# Minibinder against UPF0434 protein MBELCI_0233

The target is UPF0434 protein MBELCI_0233, an alphaproteobacterial protein.

Target sequence: MTDDPNLPGDLPPPPVPPVDPIPDPGPDPRAGRAAFDRRMLEALVCPQTQGPLTYDAERQELVSRAANLAYPIRGGIPVMLADEARALE

Starting binder, 92 residues: SKEKLLILKKKARIIYKIAKRVKDKEDKIYIMLFANALLQVIYLFENDEDGDREKKIERLIRKMEEYANKISNKEIREFFEEVIEIVKKLLN

Co-folded model of the target and the binder:
Amino acid sequence: MTDDPNLPGDLPPPPVPPVDPIPDPGPDPRAGRAAFDRRMLEALVCPQTQGPLTYDAERQELVSRAANLAYPIRGGIPVMLADEARALE
Amino acid sequence: SKEKLLILKKKARIIYKIAKRVKDKEDKIYIMLFANALLQVIYLFENDEDGDREKKIERLIRKMEEYANKISNKEIREFFEEVIEIVKKLLN
């Protein structure tokens, strides 16, 4: 048996969907917003203030007014490291 | 100790790298929740401003344990359990 967990071996990832180039026009075509699970928003807090976060779908950020920081959402992943955050003006 | 706190900060960055690689959507969610809880713990250890700090960290440890238990990948669970043990040693 050649089950190597570090290599996808005999099972390549599935191809992109066939010939249907337009995704579901549902909420927002932006990948970050579409992949961002709302359960995360309710459970996530600002690591510095432990306070609420506001989702900015246009910028793909989680905003902490109390910390004066906007944490980037990259590929549906809110990166909540202070040195990766944008300082609010 | 400050050495363990620096180790935790490095592990937090590794957790974000793991989240980027993981394909399972449910695992990705719990990895992110774990990372968020860990960053809160790190901040609480760095800032001695709250009289309830120990209770907050204990509550966060329980959340980290719950999130780790929901992750299907055994190697990721074991790594998160190591992180939790470092946090517990810092608390004690």

Nothing on this page was measured in a lab: the structures are predicted, and each effect was called from a structure prediction model's own score for the interface.

## 1. Y16→A, K28→F, Y43→N

This mutant carried three substitutions, Y16→A, K28→F and Y43→N. It ranked far worse than the reference, which was the starting design. Y16, on binder helix 1, had packed on target I77, V79 and L81 and hydrogen-bonded to the backbone of M80; A16 held no steady contact. On helix 2, F28 gained packing on target I77, and N43 still packed on P47 and Q48 while adding a hydrogen bond to the Q48 backbone. The likeliest cause was the lost aromatic ring and hydroxyl at position 16, though the three changes were not separated.

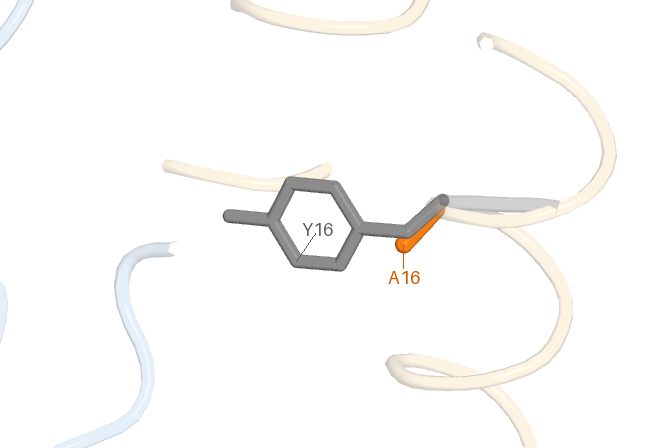
Close-up of Y16→A, old side chain gray and new one orange, with the old binder laid onto the new pose; no target residue (blue) is close enough to be drawn. These views use one predicted model apiece and draw its polar contacts as dashes; the text goes by what most predictions agree on, which may be fewer bonds.

## 2. I29→L, N36→Q

Two helix 2 positions changed here, I29→L and N36→Q. The mutant ranked worse, so the reference stayed. I29 had packed on target D37 and M40, and L29 kept only M40. N36 had packed on target L44 and hydrogen-bonded to the V45 backbone; the longer Q36 kept both and also reached V45 and M80. Nearby, however, binder L33 lost L44 and Q40 lost V45. Perhaps the extra length at 36 disturbed its neighbors, but the substitution at 29 may have contributed.

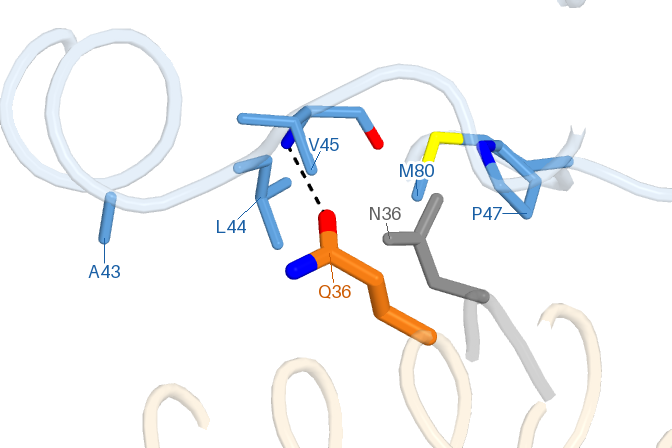
Close-up of N36→Q with target residues A43, L44, V45, P47 and M80.

## 3. N36→Y, Y43→S

N36→Y and Y43→S were tried together, and the result ranked far worse than the reference. Y36 packed on target M40, L44 and M80, and its hydrogen bond moved from the backbone of V45 to that of P78. S43 made only slight contact with P47 and Q48, where Y43 had packed on both. Binder M32 and L33 also lost packing. A large ring at 36 and a very small side chain at 43 may both have fitted poorly; the pair does not show which mattered more.

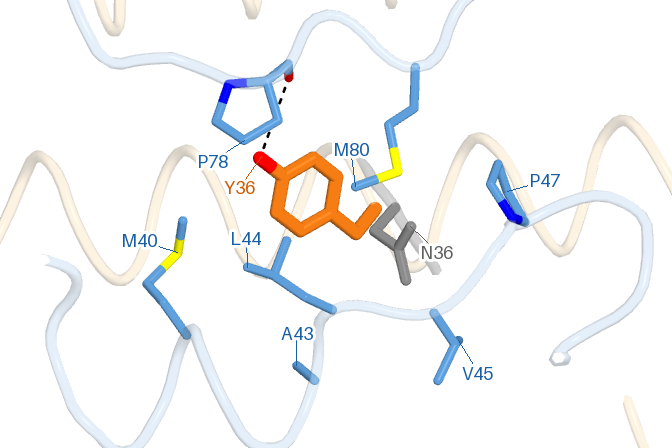
Close-up of N36→Y with target residues M40, A43, L44, V45, P47, P78 and M80.

## 4. R13→I, K20→W, E26→W

The substitutions were R13→I and K20→W on helix 1, and E26→W on helix 2. Against the reference, this mutant ranked far worse. R13 had packed on target L81 and formed a salt bridge with D83; I13 only grazed L81. E26 had been salt-bridged to target R39, and W26 packed on that residue instead. W20 gained packing on target I77 and a hydrogen bond to the R74 backbone. Losing two charge pairs probably outweighed the added aromatic surface.

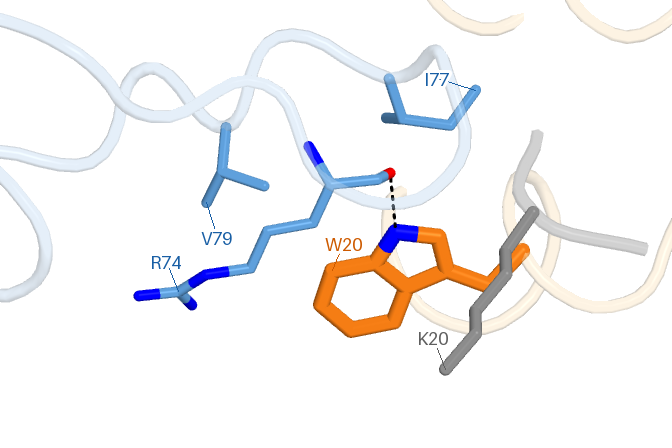
Close-up of K20→W with target residues R74, I77 and V79.

## 5. E26→D, Y43→H

Here two helix 2 residues changed, E26→D and Y43→H. The mutant ranked about level with the reference and was not carried forward. D26 kept the salt bridge to target R39, as expected of a side chain with the same charge. H43 lost the packing Y43 had made on target P47 but stayed packed on Q48 and hydrogen-bonded to its backbone. That polar contact may have made up for the smaller ring.

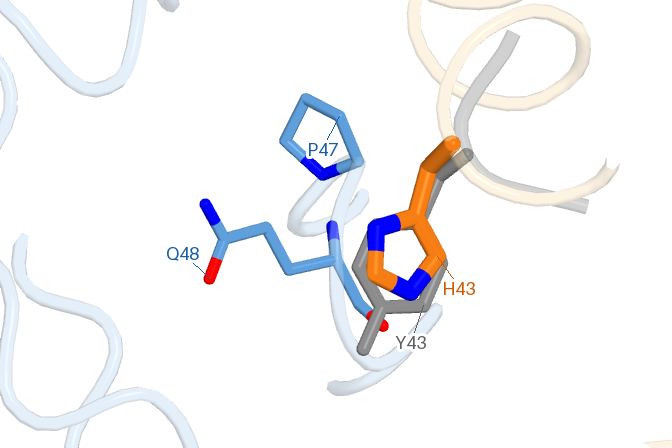
Close-up of Y43→H with target residues P47 and Q48.

## 6. K20→V, N36→H, L44→V

K20→V on helix 1 was combined with N36→H and L44→V on helix 2. There was no real change in rank, and the reference was kept. V20 packed on target I22, P23, R74 and I77, where K20 had merely grazed I77. H36 retained packing on target L44 and the hydrogen bond to the V45 backbone, while adding V45 and M80. V44 lost a slight contact with Q50. Against these gains, binder Y16 lost its hydrogen bond to the M80 backbone and L33 lost its packing on A43 and L44, which may explain the even result.

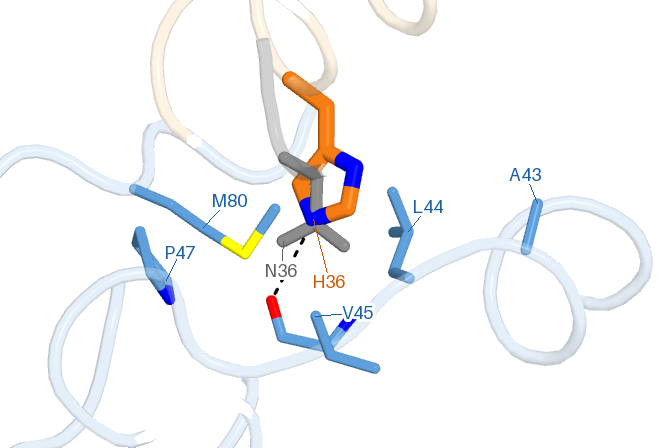
Close-up of N36→H with target residues A43, L44, V45, P47 and M80.

## 7. A19→G, K56→R

This mutant paired A19→G on helix 1 with K56→R on helix 3. It ranked worse, leaving the reference in place. Neither position had much to lose: residue 19 grazed target I77 before and after, and residue 56 did the same with Q50. The only packing lost was that of binder M32 on target P78. The contacts explain little, though glycine's flexibility may have loosened helix 1.

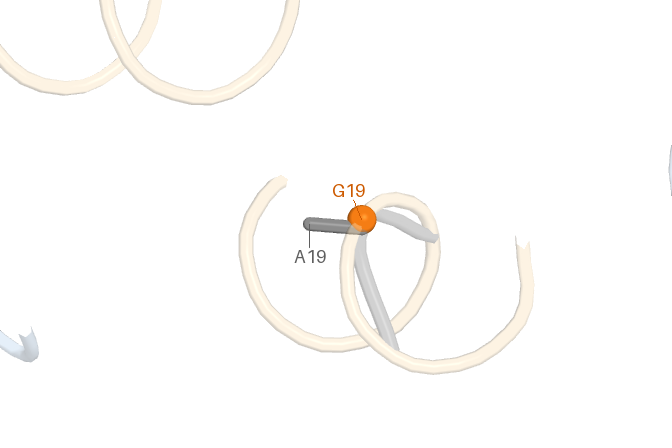
Close-up of A19→G, with the old binder laid onto the new pose; no target residue is close enough to be drawn.

## 8. N36→V, Y43→T

Both substitutions, N36→V and Y43→T, fell on helix 2. Compared with the reference, the mutant ranked far worse. V36 packed on target L44 and M80 but could not replace the side-chain hydrogen bond of N36 to the V45 backbone. T43 packed on Q48 and hydrogen-bonded to the P47 backbone, with less surface than Y43. Binder Q40 also lost its packing on V45. Loss of polarity at 36 is a plausible reason, but the smaller side chain at 43 cannot be ruled out.

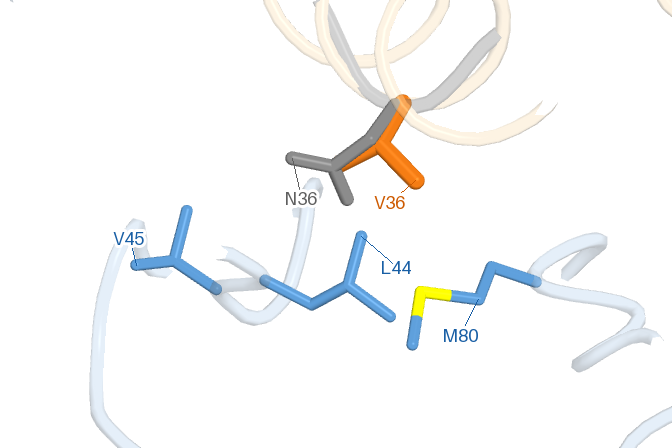
Close-up of N36→V, with the old binder laid onto the new pose and target residues L44, V45 and M80.

## 9. Y16→D, M32→L

Y16→D on helix 1 came with M32→L on helix 2, and the mutant ranked far worse than the reference. L32 packed on the same target residues as M32 had: M40, I77 and P78. D16, by contrast, only grazed I77, P78 and V79, and the hydrogen bond to the M80 backbone was gone. A small, charged side chain probably suited this greasy patch badly, although M32→L was not tested alone.

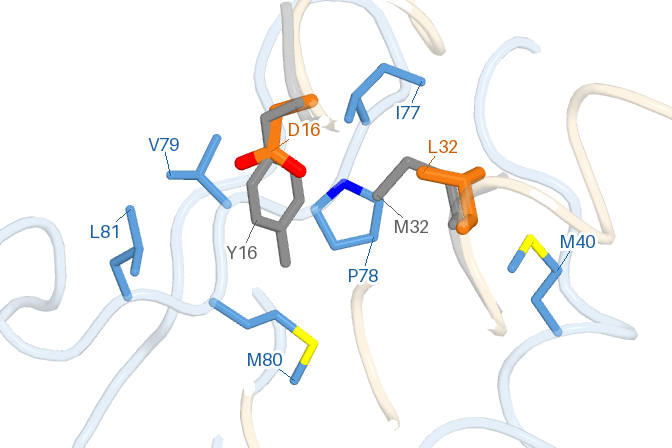
Close-up of Y16→D and M32→L with target residues M40, I77, P78, V79, M80 and L81.

## 10. R13→Q, Y16→L, A19→G

Three helix 1 residues were replaced: R13→Q, Y16→L and A19→G. This mutant also ranked far worse, and the reference did not change. Q13, without arginine's charge, lost the salt bridge to target D83 and only grazed L81. L16 packed on L81 alone, giving up I77, V79 and the hydrogen bond to the M80 backbone. G19 touched I77 as slightly as A19 had. Losing the charge at 13 and the polar ring at 16 may both have counted.

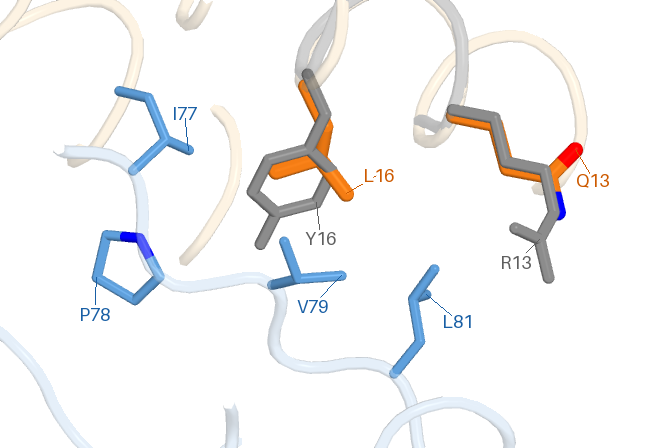
Close-up of R13→Q and Y16→L, with the old binder laid onto the new pose and target residues I77, P78, V79 and L81.

## 11. E26→D, I29→F

The substitutions E26→D and I29→F lie close together on helix 2. This mutant ranked better and became the new reference. D26 preserved the salt bridge to target R39. F29 packed on R39, M40 and A43, whereas I29 had packed on D37 and M40. The larger aromatic side chain probably helped by covering more of this surface, but its effect was not isolated from that of E26→D.

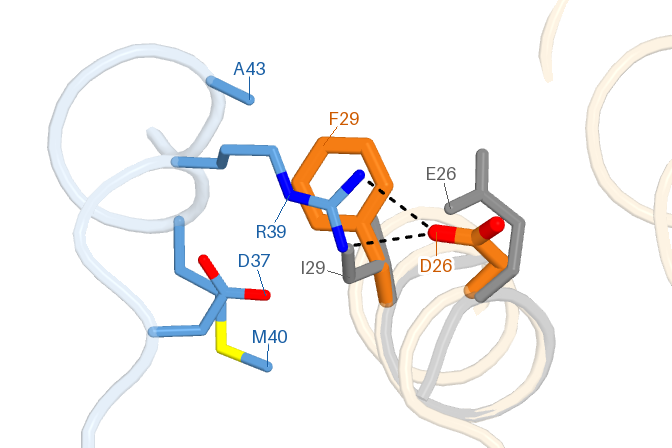
Close-up of E26→D and I29→F, with the old binder laid onto the new pose and target residues D37, R39, M40 and A43.

## 12. K10→W, N36→M

Starting from the new reference, K10→W on helix 1 was joined with N36→M on helix 2. The mutant ranked worse and was dropped. W10 only grazed target P15, where K10 had made no steady contact. M36 packed on target L44, V45 and M80 but lost the hydrogen bond to the V45 backbone, and binder Q40 lost its packing on V45. The missing polar group at 36 may have cost more than the added packing returned.

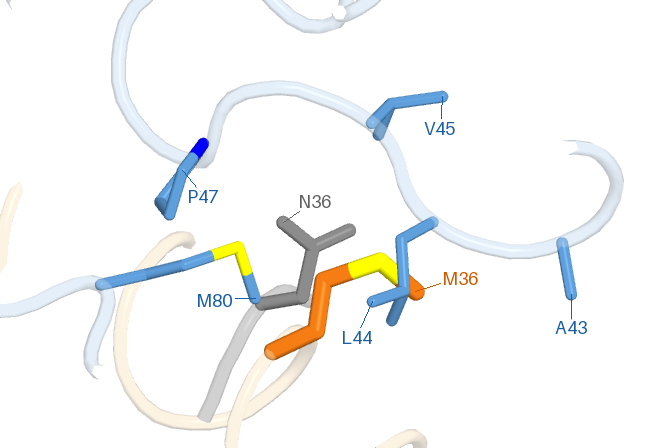
Close-up of N36→M with target residues A43, L44, V45, P47 and M80.

## 13. I14→M, N36→Y, L44→N

I14→M on helix 1 was combined with N36→Y and L44→N on helix 2. It ranked far worse than the reference. The model gave no pose reliable enough to read contacts from, so none can be compared. In the reference, N36 had been the main contact of the three, I14 had none that was steady, and L44 only grazed target Q50. The bulky tyrosine at 36 is a suspect, no more.

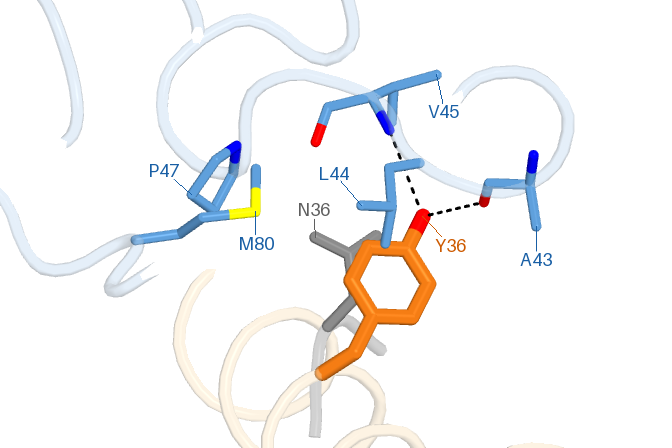
Close-up of N36→Y with target residues A43, L44, V45, P47 and M80.

## 14. K28→L, Y43→H, D52→E

K28→L and Y43→H on helix 2 were made along with D52→E in a loop. The mutant ranked better than the reference and replaced it. L28 grazed target R30, M40 and I77, where K28 had grazed M40 alone. H43 kept the packing on Q48 and added a hydrogen bond to its backbone. Position 52 touched nothing steadily in either version. Binder R13 lost a salt bridge to E84 and F29 its packing on A43, so the contacts explain the gain only in part; the polar ring at 43 may have helped.

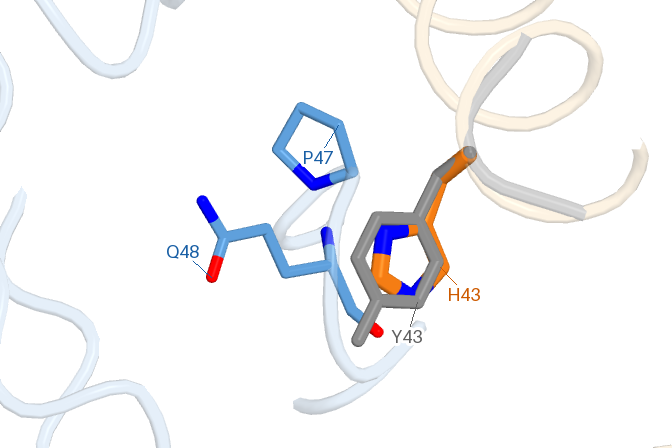
Close-up of Y43→H, with the old binder laid onto the new pose and target residues P47 and Q48.

## 15. V22→E, L39→N, N73→Y

Two loop substitutions, V22→E and N73→Y, accompanied L39→N on helix 2. Measured against the updated reference, the mutant ranked worse. L39 had packed on target P47, M80 and L81; N39 kept only P47 and hydrogen-bonded to the M80 backbone. E22 lost a slight contact with R30, and position 73 had no steady contact before or after. A polar side chain at 39 probably gave up useful greasy contact, even though R13 regained its salt bridge to E84.

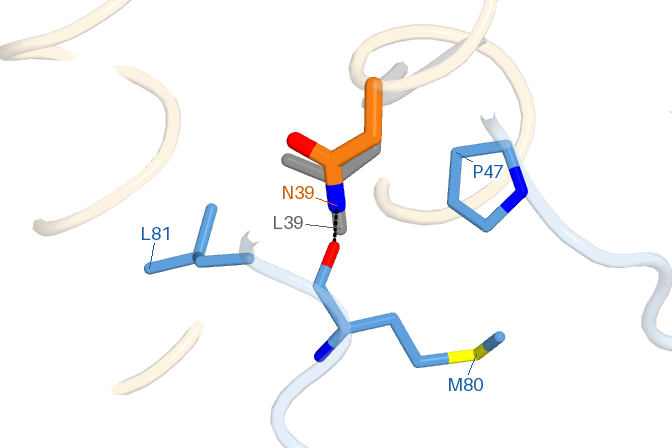
Close-up of L39→N with target residues P47, M80 and L81.

## 16. Y16→F, L39→F, L60→I

This mutant held Y16→F on helix 1, L39→F on helix 2 and L60→I on helix 3. It ranked far worse, and the reference stood. F16 packed on target I77, P78 and V79 but lacked the hydroxyl, and the hydrogen bond to the M80 backbone was lost. F39 kept all the contacts of L39, while I60 lost a slight one with Q50. Binder R13 also lost L81 and its salt bridge to D83. A ring alone may not have sufficed at 16, although the bulk of F39 may have added to the loss.

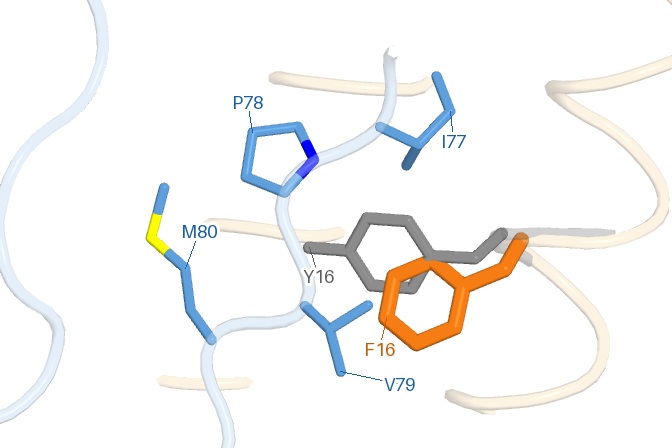
Close-up of Y16→F, with the old binder laid onto the new pose and target residues I77, P78, V79 and M80.

## 17. V22→A, K23→P, L33→V

V22→A and K23→P, both in a loop, were tested with L33→V on helix 2. The mutant ranked about the same as the reference, which was retained. V33 only grazed target A43 and L44, where the larger L33 had packed on A43. A22 lost a slight contact with R30, and position 23 had none to lose. Meanwhile binder L28 gained packing on M40 and I77, and F29 on A43, which may have offset the smaller side chain at 33.

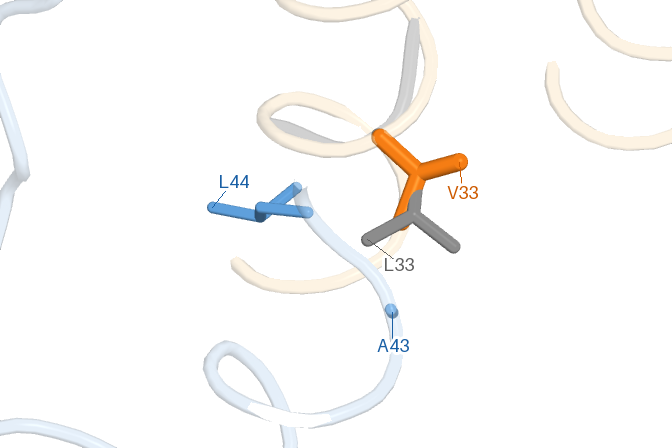
Close-up of L33→V, with the old binder laid onto the new pose and target residues A43 and L44.

## 18. R21→N, L33→S, L39→M

R21→N on helix 1 was combined with L33→S and L39→M on helix 2. The mutant ranked worse than the reference. S33 only grazed target A43 and L44, and M39 kept P47 and L81 but lost M80. N21 gave up a slight contact with P29. Binder F29 gained A43, while Y16 lost I77. Replacing a greasy side chain with a small polar one at 33 probably hurt, but M39 may share the blame.

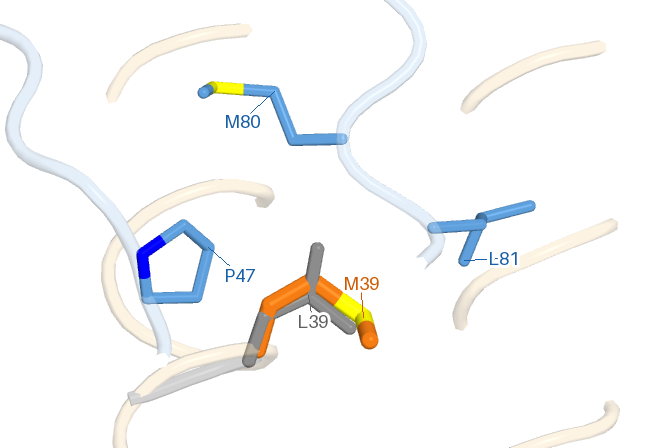
Close-up of L39→M with target residues P47, M80 and L81.

## Final design

The best design was the mutant from trial 14, carrying E26→D, K28→L, I29→F, Y43→H and D52→E. It ranked far better than the starting design, and its interface was predicted with confidence.

Final binder sequence: SKEKLLILKKKARIIYKIAKRVKDKDDLFYIMLFANALLQVIHLFENDEDGEREKKIERLIRKMEEYANKISNKEIREFFEEVIEIVKKLLN

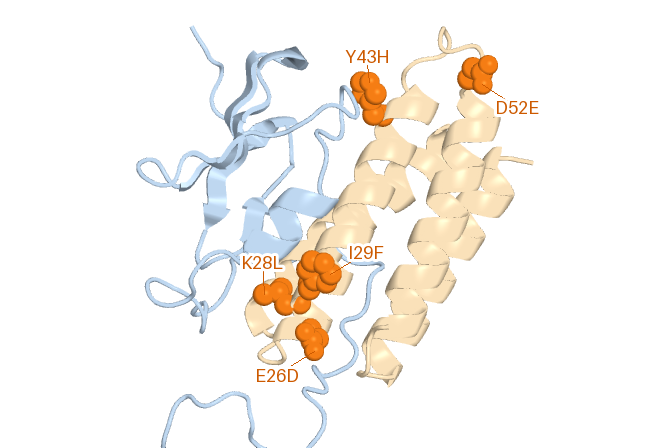
The whole final complex, target pale blue and binder pale orange, with the side chains that differ from the start shown as orange spheres.

## What this target favors in a binder

The predictions favor a binder whose first two helices carry most of the interface. On helix 1, position 16 favored tyrosine, which packs on target I77, V79 and L81 and hydrogen-bonds to the M80 backbone. Alanine, aspartate, leucine and phenylalanine there all belonged to mutants that ranked far worse, always with other changes. Position 13 favored arginine, which pairs with D83; both mutants without that charge also ranked far worse.

On helix 2, an acid at 26 suits target R39, and aspartate served in place of glutamate. Phenylalanine at 29 is the likelier source of the first gain, since E26→D had left the rank level when paired with Y43→H. Position 36 favored a modest polar side chain that can bond to the V45 backbone: asparagine was kept, histidine held level, and tyrosine, valine and methionine came with losses. Glutamine kept that bond yet also ranked worse, so the bond alone is not enough.

Leucine was the best choice seen at 39, facing P47, M80 and L81, while position 33 tolerated valine better than serine. Histidine at 43, beside Q48, appeared in one level result and one gain; asparagine, serine and threonine appeared only in mutants that ranked far worse. The main things to avoid are stripping the polar ring from 16, removing the charge at 13 or 26, and putting bulky or purely greasy side chains at 36. Because every mutant combined substitutions, these remain leanings, and single changes would be needed to confirm them.